Researcher: The target is a type II toxin-antitoxin system RelE/ParE family toxin from Pseudomonadota: MWTQGGRRGCRPTKSCAAFANASPPPRRPVRISVSSEAQADFDAALDWYLGELAFDAADRFADAFERALTQLQSFPEMGSIGRYRTRVFILPTFPYSLIYRVSPDSVRIIALAHHARRPGYWAGRR

The starting design is a 65-residue minibinder: MSKKEIVEAISNRFEELIKEYDFPKESVKWIREQLEMMKSNPNITSSEIHKIIKGILDLIKSLLQ

Modelled complex:
């Protein structure tokens, strides 16, 4: 016999039916921060699109950056393992990657790297 | 490109669009006010430029529908 309603939790004295096939919940959102150098990287990239008068691309680029931050906040280990204790998350459809580090309760974006730049130029960043 | 160069390029582009289309006079005035705010701010940020552009494009999109 199932119990109905908005009651919280399960107790051992009564069967709690866990409904099958639910997707696992996302991890608890962690704190996310963007370093001043990564902010400068984003500003330079946005300036490039704006200076090219590529306004639709600028808008989509800013959206992609914000969505990536939200995604990494929910799934910090989503990016590929990179150099210097970093992870790398490619912005979909753009030639930029977020370079970030994961702590137990936080994600810190340390660079937004254009794919044509020398790998690891961010190595001294925190 | 410097912020000043970017802002100037943007302003020139929208002035060309204003010449190309017959937008209402109130809309042209508002667009030019936005461009002037951008041009007159020596400390304008990339995000502020983008926000102004988005506002202008939203207006133009509504006028062309």
């Amino acid at each position: 016999m199932w119990t109905q309603g908005g009651r919280r939790g399960c107790r051992p004295t009564k069967s709690c039916a866990a409904f099958a096939n639910a997707s696992p919940p996302p991890r608890r959102p962690v704190r996310i921060s963007v370093s001043s150098e990564a902010q400068a990287d984003f500003d330079a990239a946005l300036d490039w699109y704006l200076g090219e008068l590529a306004f639709d691309a600028a808008d989509r680029f800013a959206d992609a950056f914000e969505r990536a931050l939200t995604q990494l906040q929910s799934f910090p280990e989503m990016g590929s393992i990179g150099r210097y204790r970093t992870r790398v998350f490619i912005l979909p459809t753009f030639p930029y990657s977020l370079i970030y580090r994961v702590s137990p309760d936080s994600v810190r974006i340390i660079a937004l790297a254009h794919h044509a730049r020398r790998p690891g130029y961010w190595a001294g960043r925190r | 490109m410097s912020k000043k160069e970017i802002v100037e390029a943007i302003s020139n582009r929208f002035e060309e669009l204003i010449k190309e289309y017959d937008f209402p006079k109130e809309s042209v005035k508002w667009i030019r006010e936005q461009l002037e705010m951008m041009k007159s701010n020596p400390n304008i940020t990339s995000s502020e430029i983008h926000k102004i552009i988005k506002g202008i494009l939203d207006l133009i999109k509504s006028l062309l529908q």

How does it sit?

Modeller: Its first and third helices lie against a mostly helical stretch of the target. Binder I6 and I49 meet target L50, while binder I10, F14, I53 and L57 gather around target F55. Polar side chains reach target D43, D47 and D59. Every structure and effect here is predicted, with no binding measurements involved.

Researcher: Should I expect I10→R with K54→Y to boost binding?

Modeller: No, expect a decline. In the starting design, I10 in helix 1 rests on target F55, and K54 in helix 3 forms a salt bridge with target D59. The mutant has no reliable pose. Putting charge in a hydrophobic patch or removing the bridge could each be responsible.

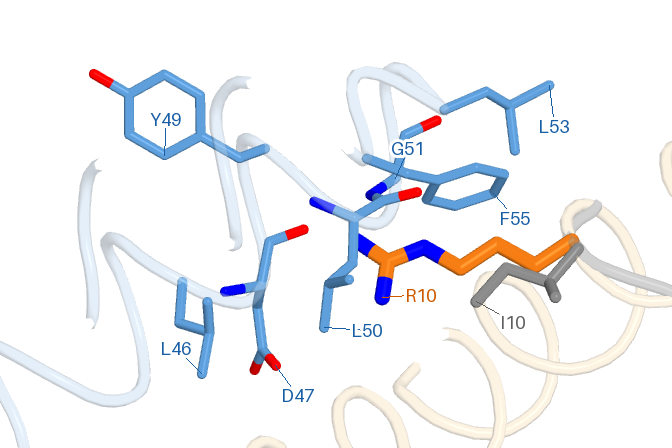
I10→R overlaid on the earlier pose near target L50 and F55, with the old side chain gray, the new one orange and target residues blue. Each close-up shows one of several predicted models, with close polar atoms joined by dashes; the text goes by what most predictions agree on, which may be fewer bonds.

Researcher: If we make H50→F, do we lose affinity?

Modeller: Yes, predicted affinity falls. H50 in helix 3 lies against target L46, and the mutant cannot be placed with confidence. Phenylalanine keeps a ring but lacks histidine's polar nitrogens, which may matter near target D59.

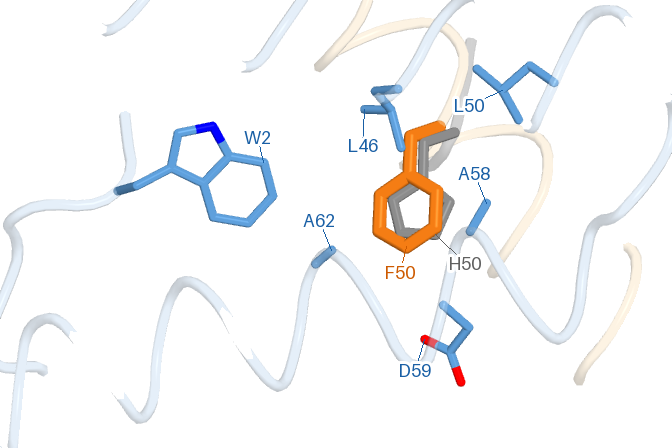
H50→F with target L46, L50 and D59.

Researcher: True or false: I49→Y would boost the binder's affinity for the target.

Modeller: False; computed affinity goes down. I49 in helix 3 makes a hydrophobic contact with target L50. Tyrosine may be too bulky or polar there, though the mutant's own contacts are uncertain.

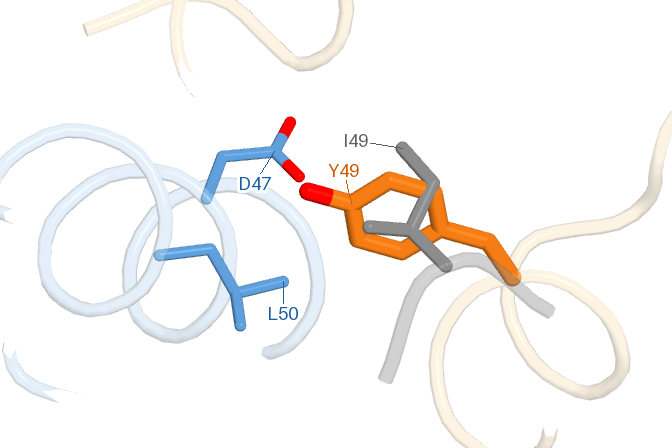
I49→Y overlaid on the earlier pose, beside target D47 and L50.

Researcher: Should I expect M1→T to boost binding?

Modeller: No, expect little change. M1, in the binder's opening loop, touches target G51, whereas threonine finds no lasting partner. Binder H50 also trades its contact with target L46 for a hydrogen bond to target D59. The terminal contact seems dispensable, and the start remains our working design.

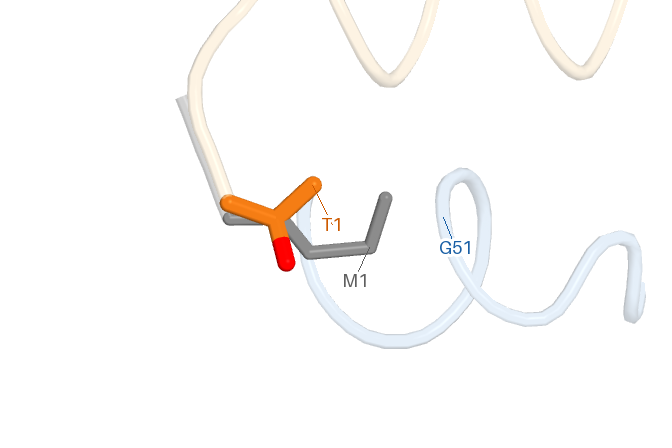
M1→T near target G51.

Researcher: If we make A9→S and R13→P, do we lose affinity?

Modeller: Yes, modelled affinity falls. In helix 1, A9 grazes target L53 and R13 leans on it; the mutant has no dependable pose. Proline probably disrupts the helix because it lacks a backbone amide hydrogen, but its effect cannot be separated from serine's.

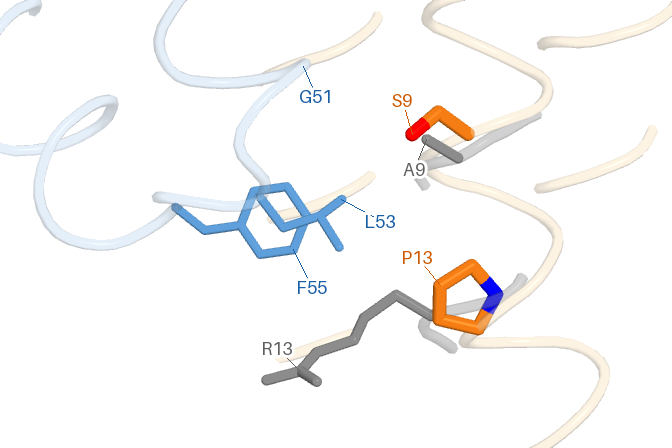
A9→S and R13→P with target G51, L53 and F55.

Researcher: True or false: S46→H would boost affinity.

Modeller: False; predicted affinity goes down. S46 in helix 3 nestles against target D43 and hydrogen-bonds both to that residue's backbone and to target D47. No clear binding mode emerges with histidine, whose ring may not fit where a small hydroxyl does.

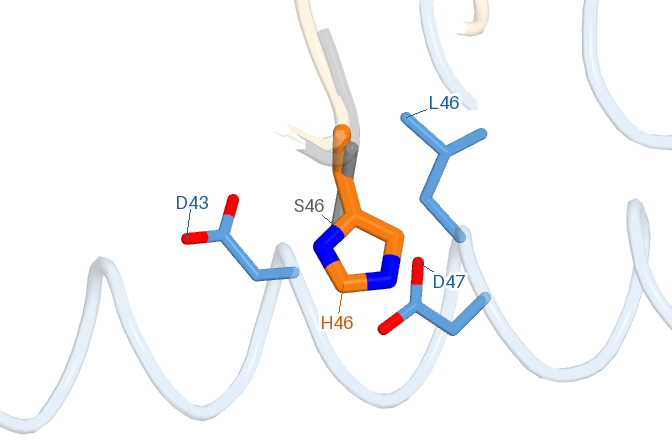
S46→H overlaid on the earlier pose, among target D43, L46 and D47.

Researcher: Should I expect I6→P to boost binding?

Modeller: No, expect a decline. I6 in helix 1 covers target D47, L50 and G51. Proline offers less hydrophobic reach and may distort the helix, and the mutant's placement is unresolved.

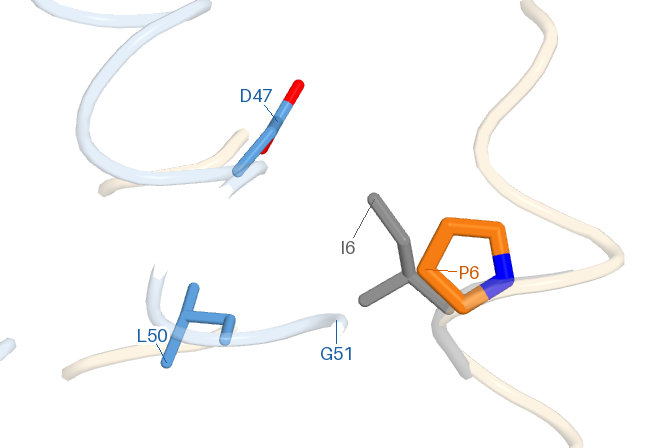
I6→P overlaid on the earlier pose, facing target D47, L50 and G51.

Researcher: If we make K3→L, do we lose affinity?

Modeller: Yes, it is predicted to fall. K3, early in helix 1, lies along target D47 and forms a salt bridge with it. The mutant yields no trustworthy pose, plausibly because leucine cannot pair with that negative charge. We still work from the start.

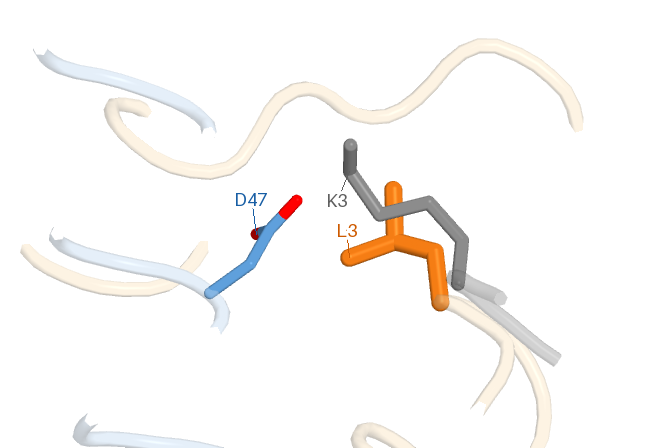
K3→L beside target D47.

Researcher: True or false: A9→L with S47→M would boost affinity.

Modeller: True, computed affinity goes up, and both enter the working design. In helix 3, S47 only brushes target L46, whereas the longer, hydrophobic methionine reaches target F42. Binder L9 skims target G51 as well as L53. Binder H50 exchanges target L46 for a hydrogen bond to target D59, and binder M1 leaves target G51. Added hydrophobic contact may explain the gain, but neither substitution is tested alone.

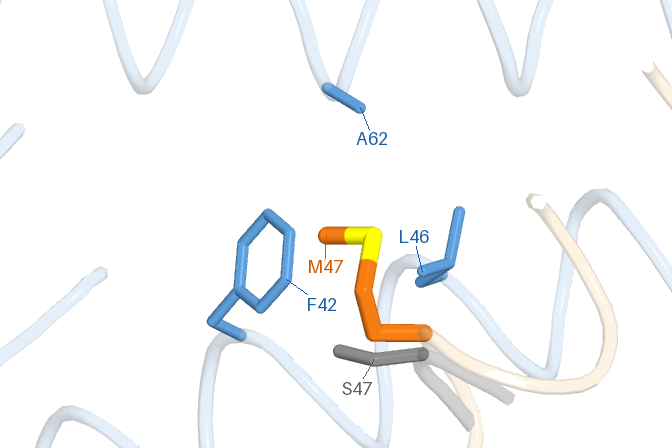
S47→M with target F42, L46 and A62.

Researcher: Should I expect S46→I to boost binding?

Modeller: No, expect a steep decline. In the working design, serine fits against target D43 and L46, hydrogen-bonding to the target's D43 backbone and D47. Isoleucine has no hydroxyl, and the mutant has no convincing pose. Together with the histidine result, this suggests there is little room for a larger side chain.

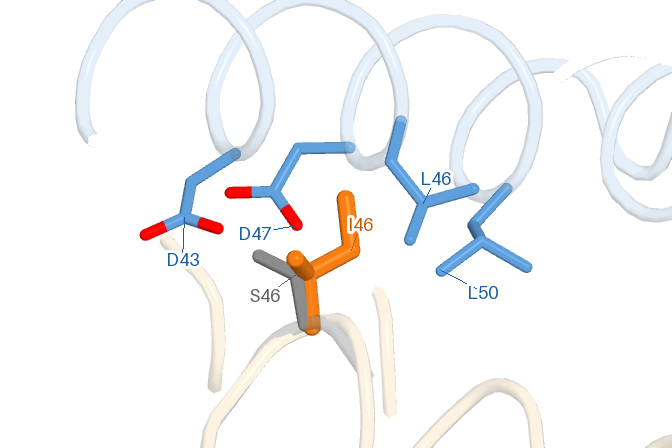
S46→I overlaid on the earlier pose, among target D43, L46 and D47.

Researcher: If we make L57→H, do we lose affinity?

Modeller: No, predicted affinity is roughly kept. Either side chain at this helix 3 position rests on target F55. Binder H50 returns to target L46 and gives up its hydrogen bond to target D59, while binder K3 and S46 lose packing against target D47 and L46, respectively. With no clear gain, the working design keeps leucine.

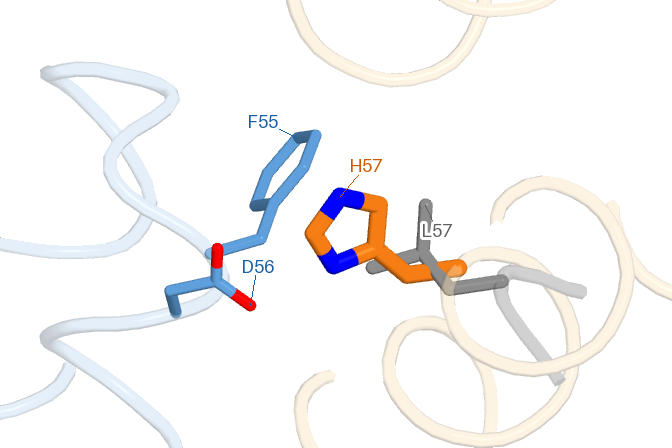
L57→H beside target F55 and D56.

Researcher: True or false: R13→H would boost affinity.

Modeller: True, modelled affinity goes up, so we carry it forward. Histidine keeps arginine's contact with target L53. Binder L9 now settles onto target G51 and L53, although binder M47 loses target F42. A compact ring may let helix 1 sit more snugly than a long, charged side chain does.

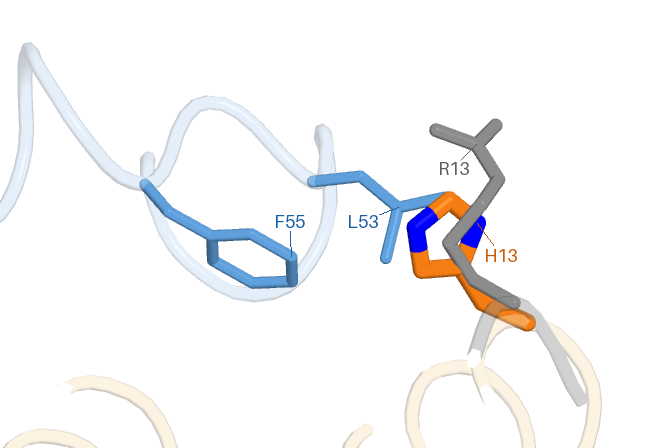
R13→H with target L53 and F55.

Researcher: Should I expect I6→L to boost binding?

Modeller: Yes, a boost is predicted, and leucine joins the working design. It retains isoleucine's contacts with target D47 and L50 but drops target G51. The contacts alone do not explain the gain; leucine's greater preference for helices might contribute.

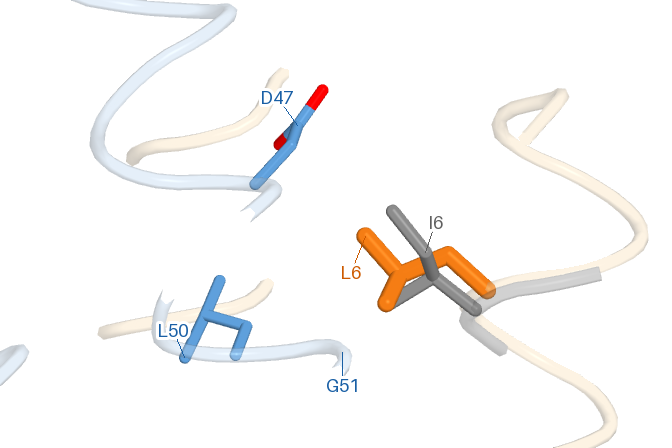
I6→L facing target D47, L50 and G51.

Researcher: If we make I10→V, do we lose affinity?

Modeller: No, computed affinity stays about level. I10 now only grazes target L50 and L53, and valine similarly skims target L50 and F55. Binder H50 gains target L46 as binder F14 loses target F55. A slightly smaller hydrophobic residue seems tolerable, but we keep isoleucine.

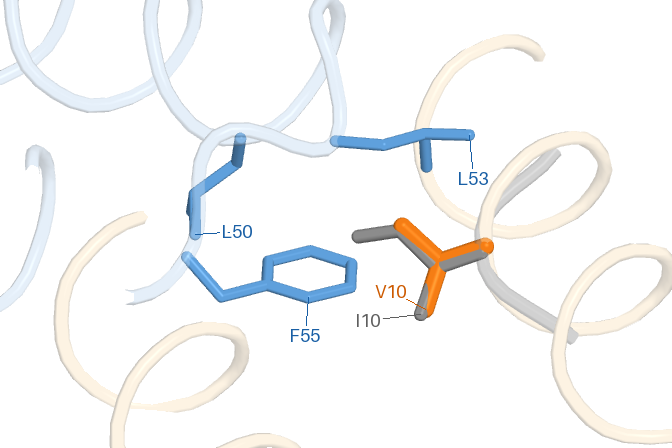
I10→V near target L50, L53 and F55.

Researcher: True or false: I49→R would boost affinity.

Modeller: False; predicted affinity goes down. Yet arginine keeps the contact with target L50 and adds a salt bridge to target D47. Binder M47, H50 and I53 also pick up target A62, A58 and L50, respectively. These contacts do not account for the decline. As with tyrosine, a large polar group may be costly to bury here, and I49 stays.

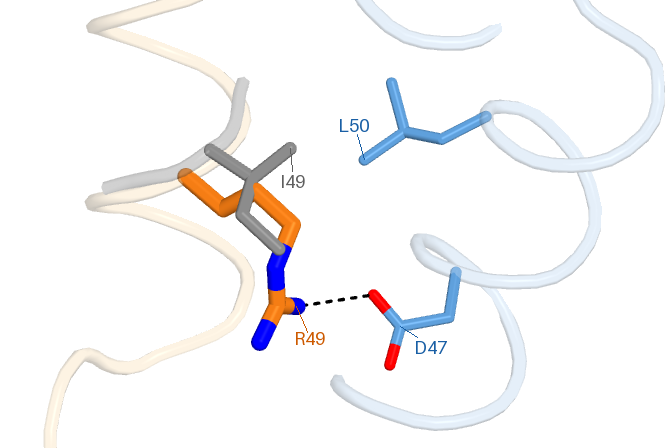
I49→R beside target D47 and L50.

Researcher: Should I expect L57→H to boost binding in the present working design?

Modeller: Yes, expect a boost, and we adopt it. Histidine preserves leucine's contact with target F55 and now hydrogen-bonds to target D56. Binder K61 gains a salt bridge to that same aspartate and binder I10 closes onto target L50, while binder S46 loses target L46. This substitution is about neutral without R13→H and I6→L, so its value appears to depend on how helix 1 sits.

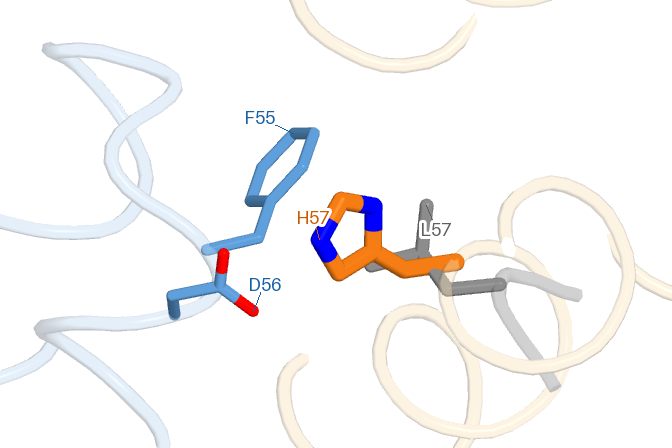
L57→H with target F55 and D56.

Researcher: If we make F14→G, do we lose affinity?

Modeller: Yes, modelled affinity falls, so F14 stays. Its ring in helix 1 meets target F55, while glycine makes no stable contact. Binder H57 and K61 lose their bonds to target D56, and binder I10 leaves target L50, despite new contacts from binder S46 and H50. Losing the ring and loosening the helix may unsettle the whole patch.

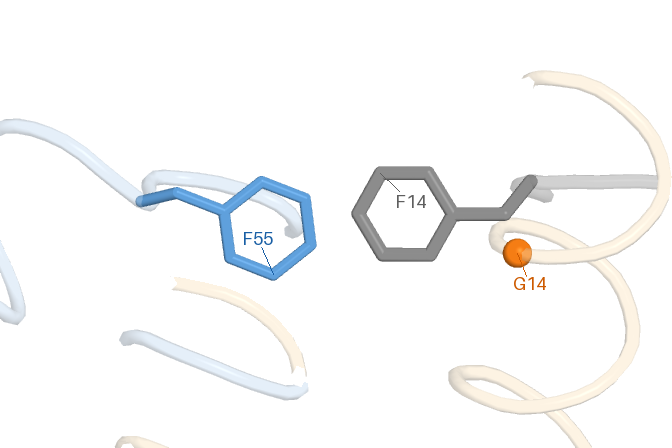
F14→G beside target F55.

Researcher: True or false: H50→V with G55→E would boost affinity.

Modeller: False; predicted affinity drops sharply, and neither is kept. In helix 3, H50 contacts target L46 and D59, whereas valine contacts target L46 and L50. Binder position 55 has no steady target partner as either glycine or glutamate. Losing histidine beside target D59 may hurt, or glutamate may disturb the binder itself; this mutant cannot distinguish them.

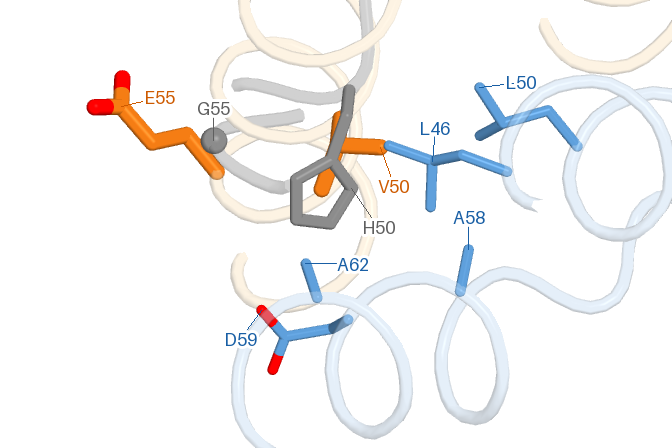
H50→V and G55→E with target L46, L50 and D59.

Researcher: Which design is best overall?

Modeller: The one carrying I6→L, A9→L, R13→H, S47→M and L57→H. It is predicted to bind far better than the start, with a confidently modelled interface: MSKKELVELISNHFEELIKEYDFPKESVKWIREQLEMMKSNPNITSMEIHKIIKGIHDLIKSLLQ

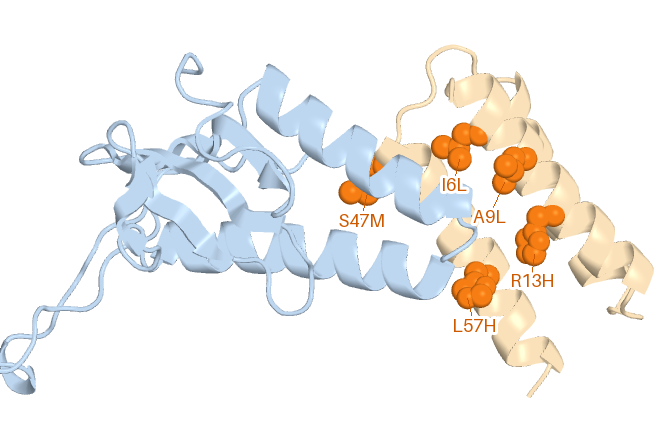
The whole final complex, with the target pale blue, the binder pale orange and side chains that differ from the start as orange spheres.

Researcher: What does this target want from a binder?

Modeller: The predictions favor a hydrophobic centre with polar partners for the surrounding aspartates. Binder L6, I10 and I49 supply aliphatic side chains for target L50. Binder I10, H13, F14, I53 and H57 enclose target F55 with rings and branched chains. Binder L9 and H13 cover target L53, and binder M47 reaches target F42.

Around that centre, they favor lysines at binder positions 3, 54 and 61, pairing with target D47, D59 and D56, respectively. They also favor a small serine at binder 46, next to target D43 and D47, and histidines at binder 50 and 57, where hydrophobic and acidic target residues adjoin.

They disfavor bulk at binder 46, large polar residues at 49, purely hydrophobic replacements at 50, proline in helix 1, and loss of the binder's K3 charge or F14 ring.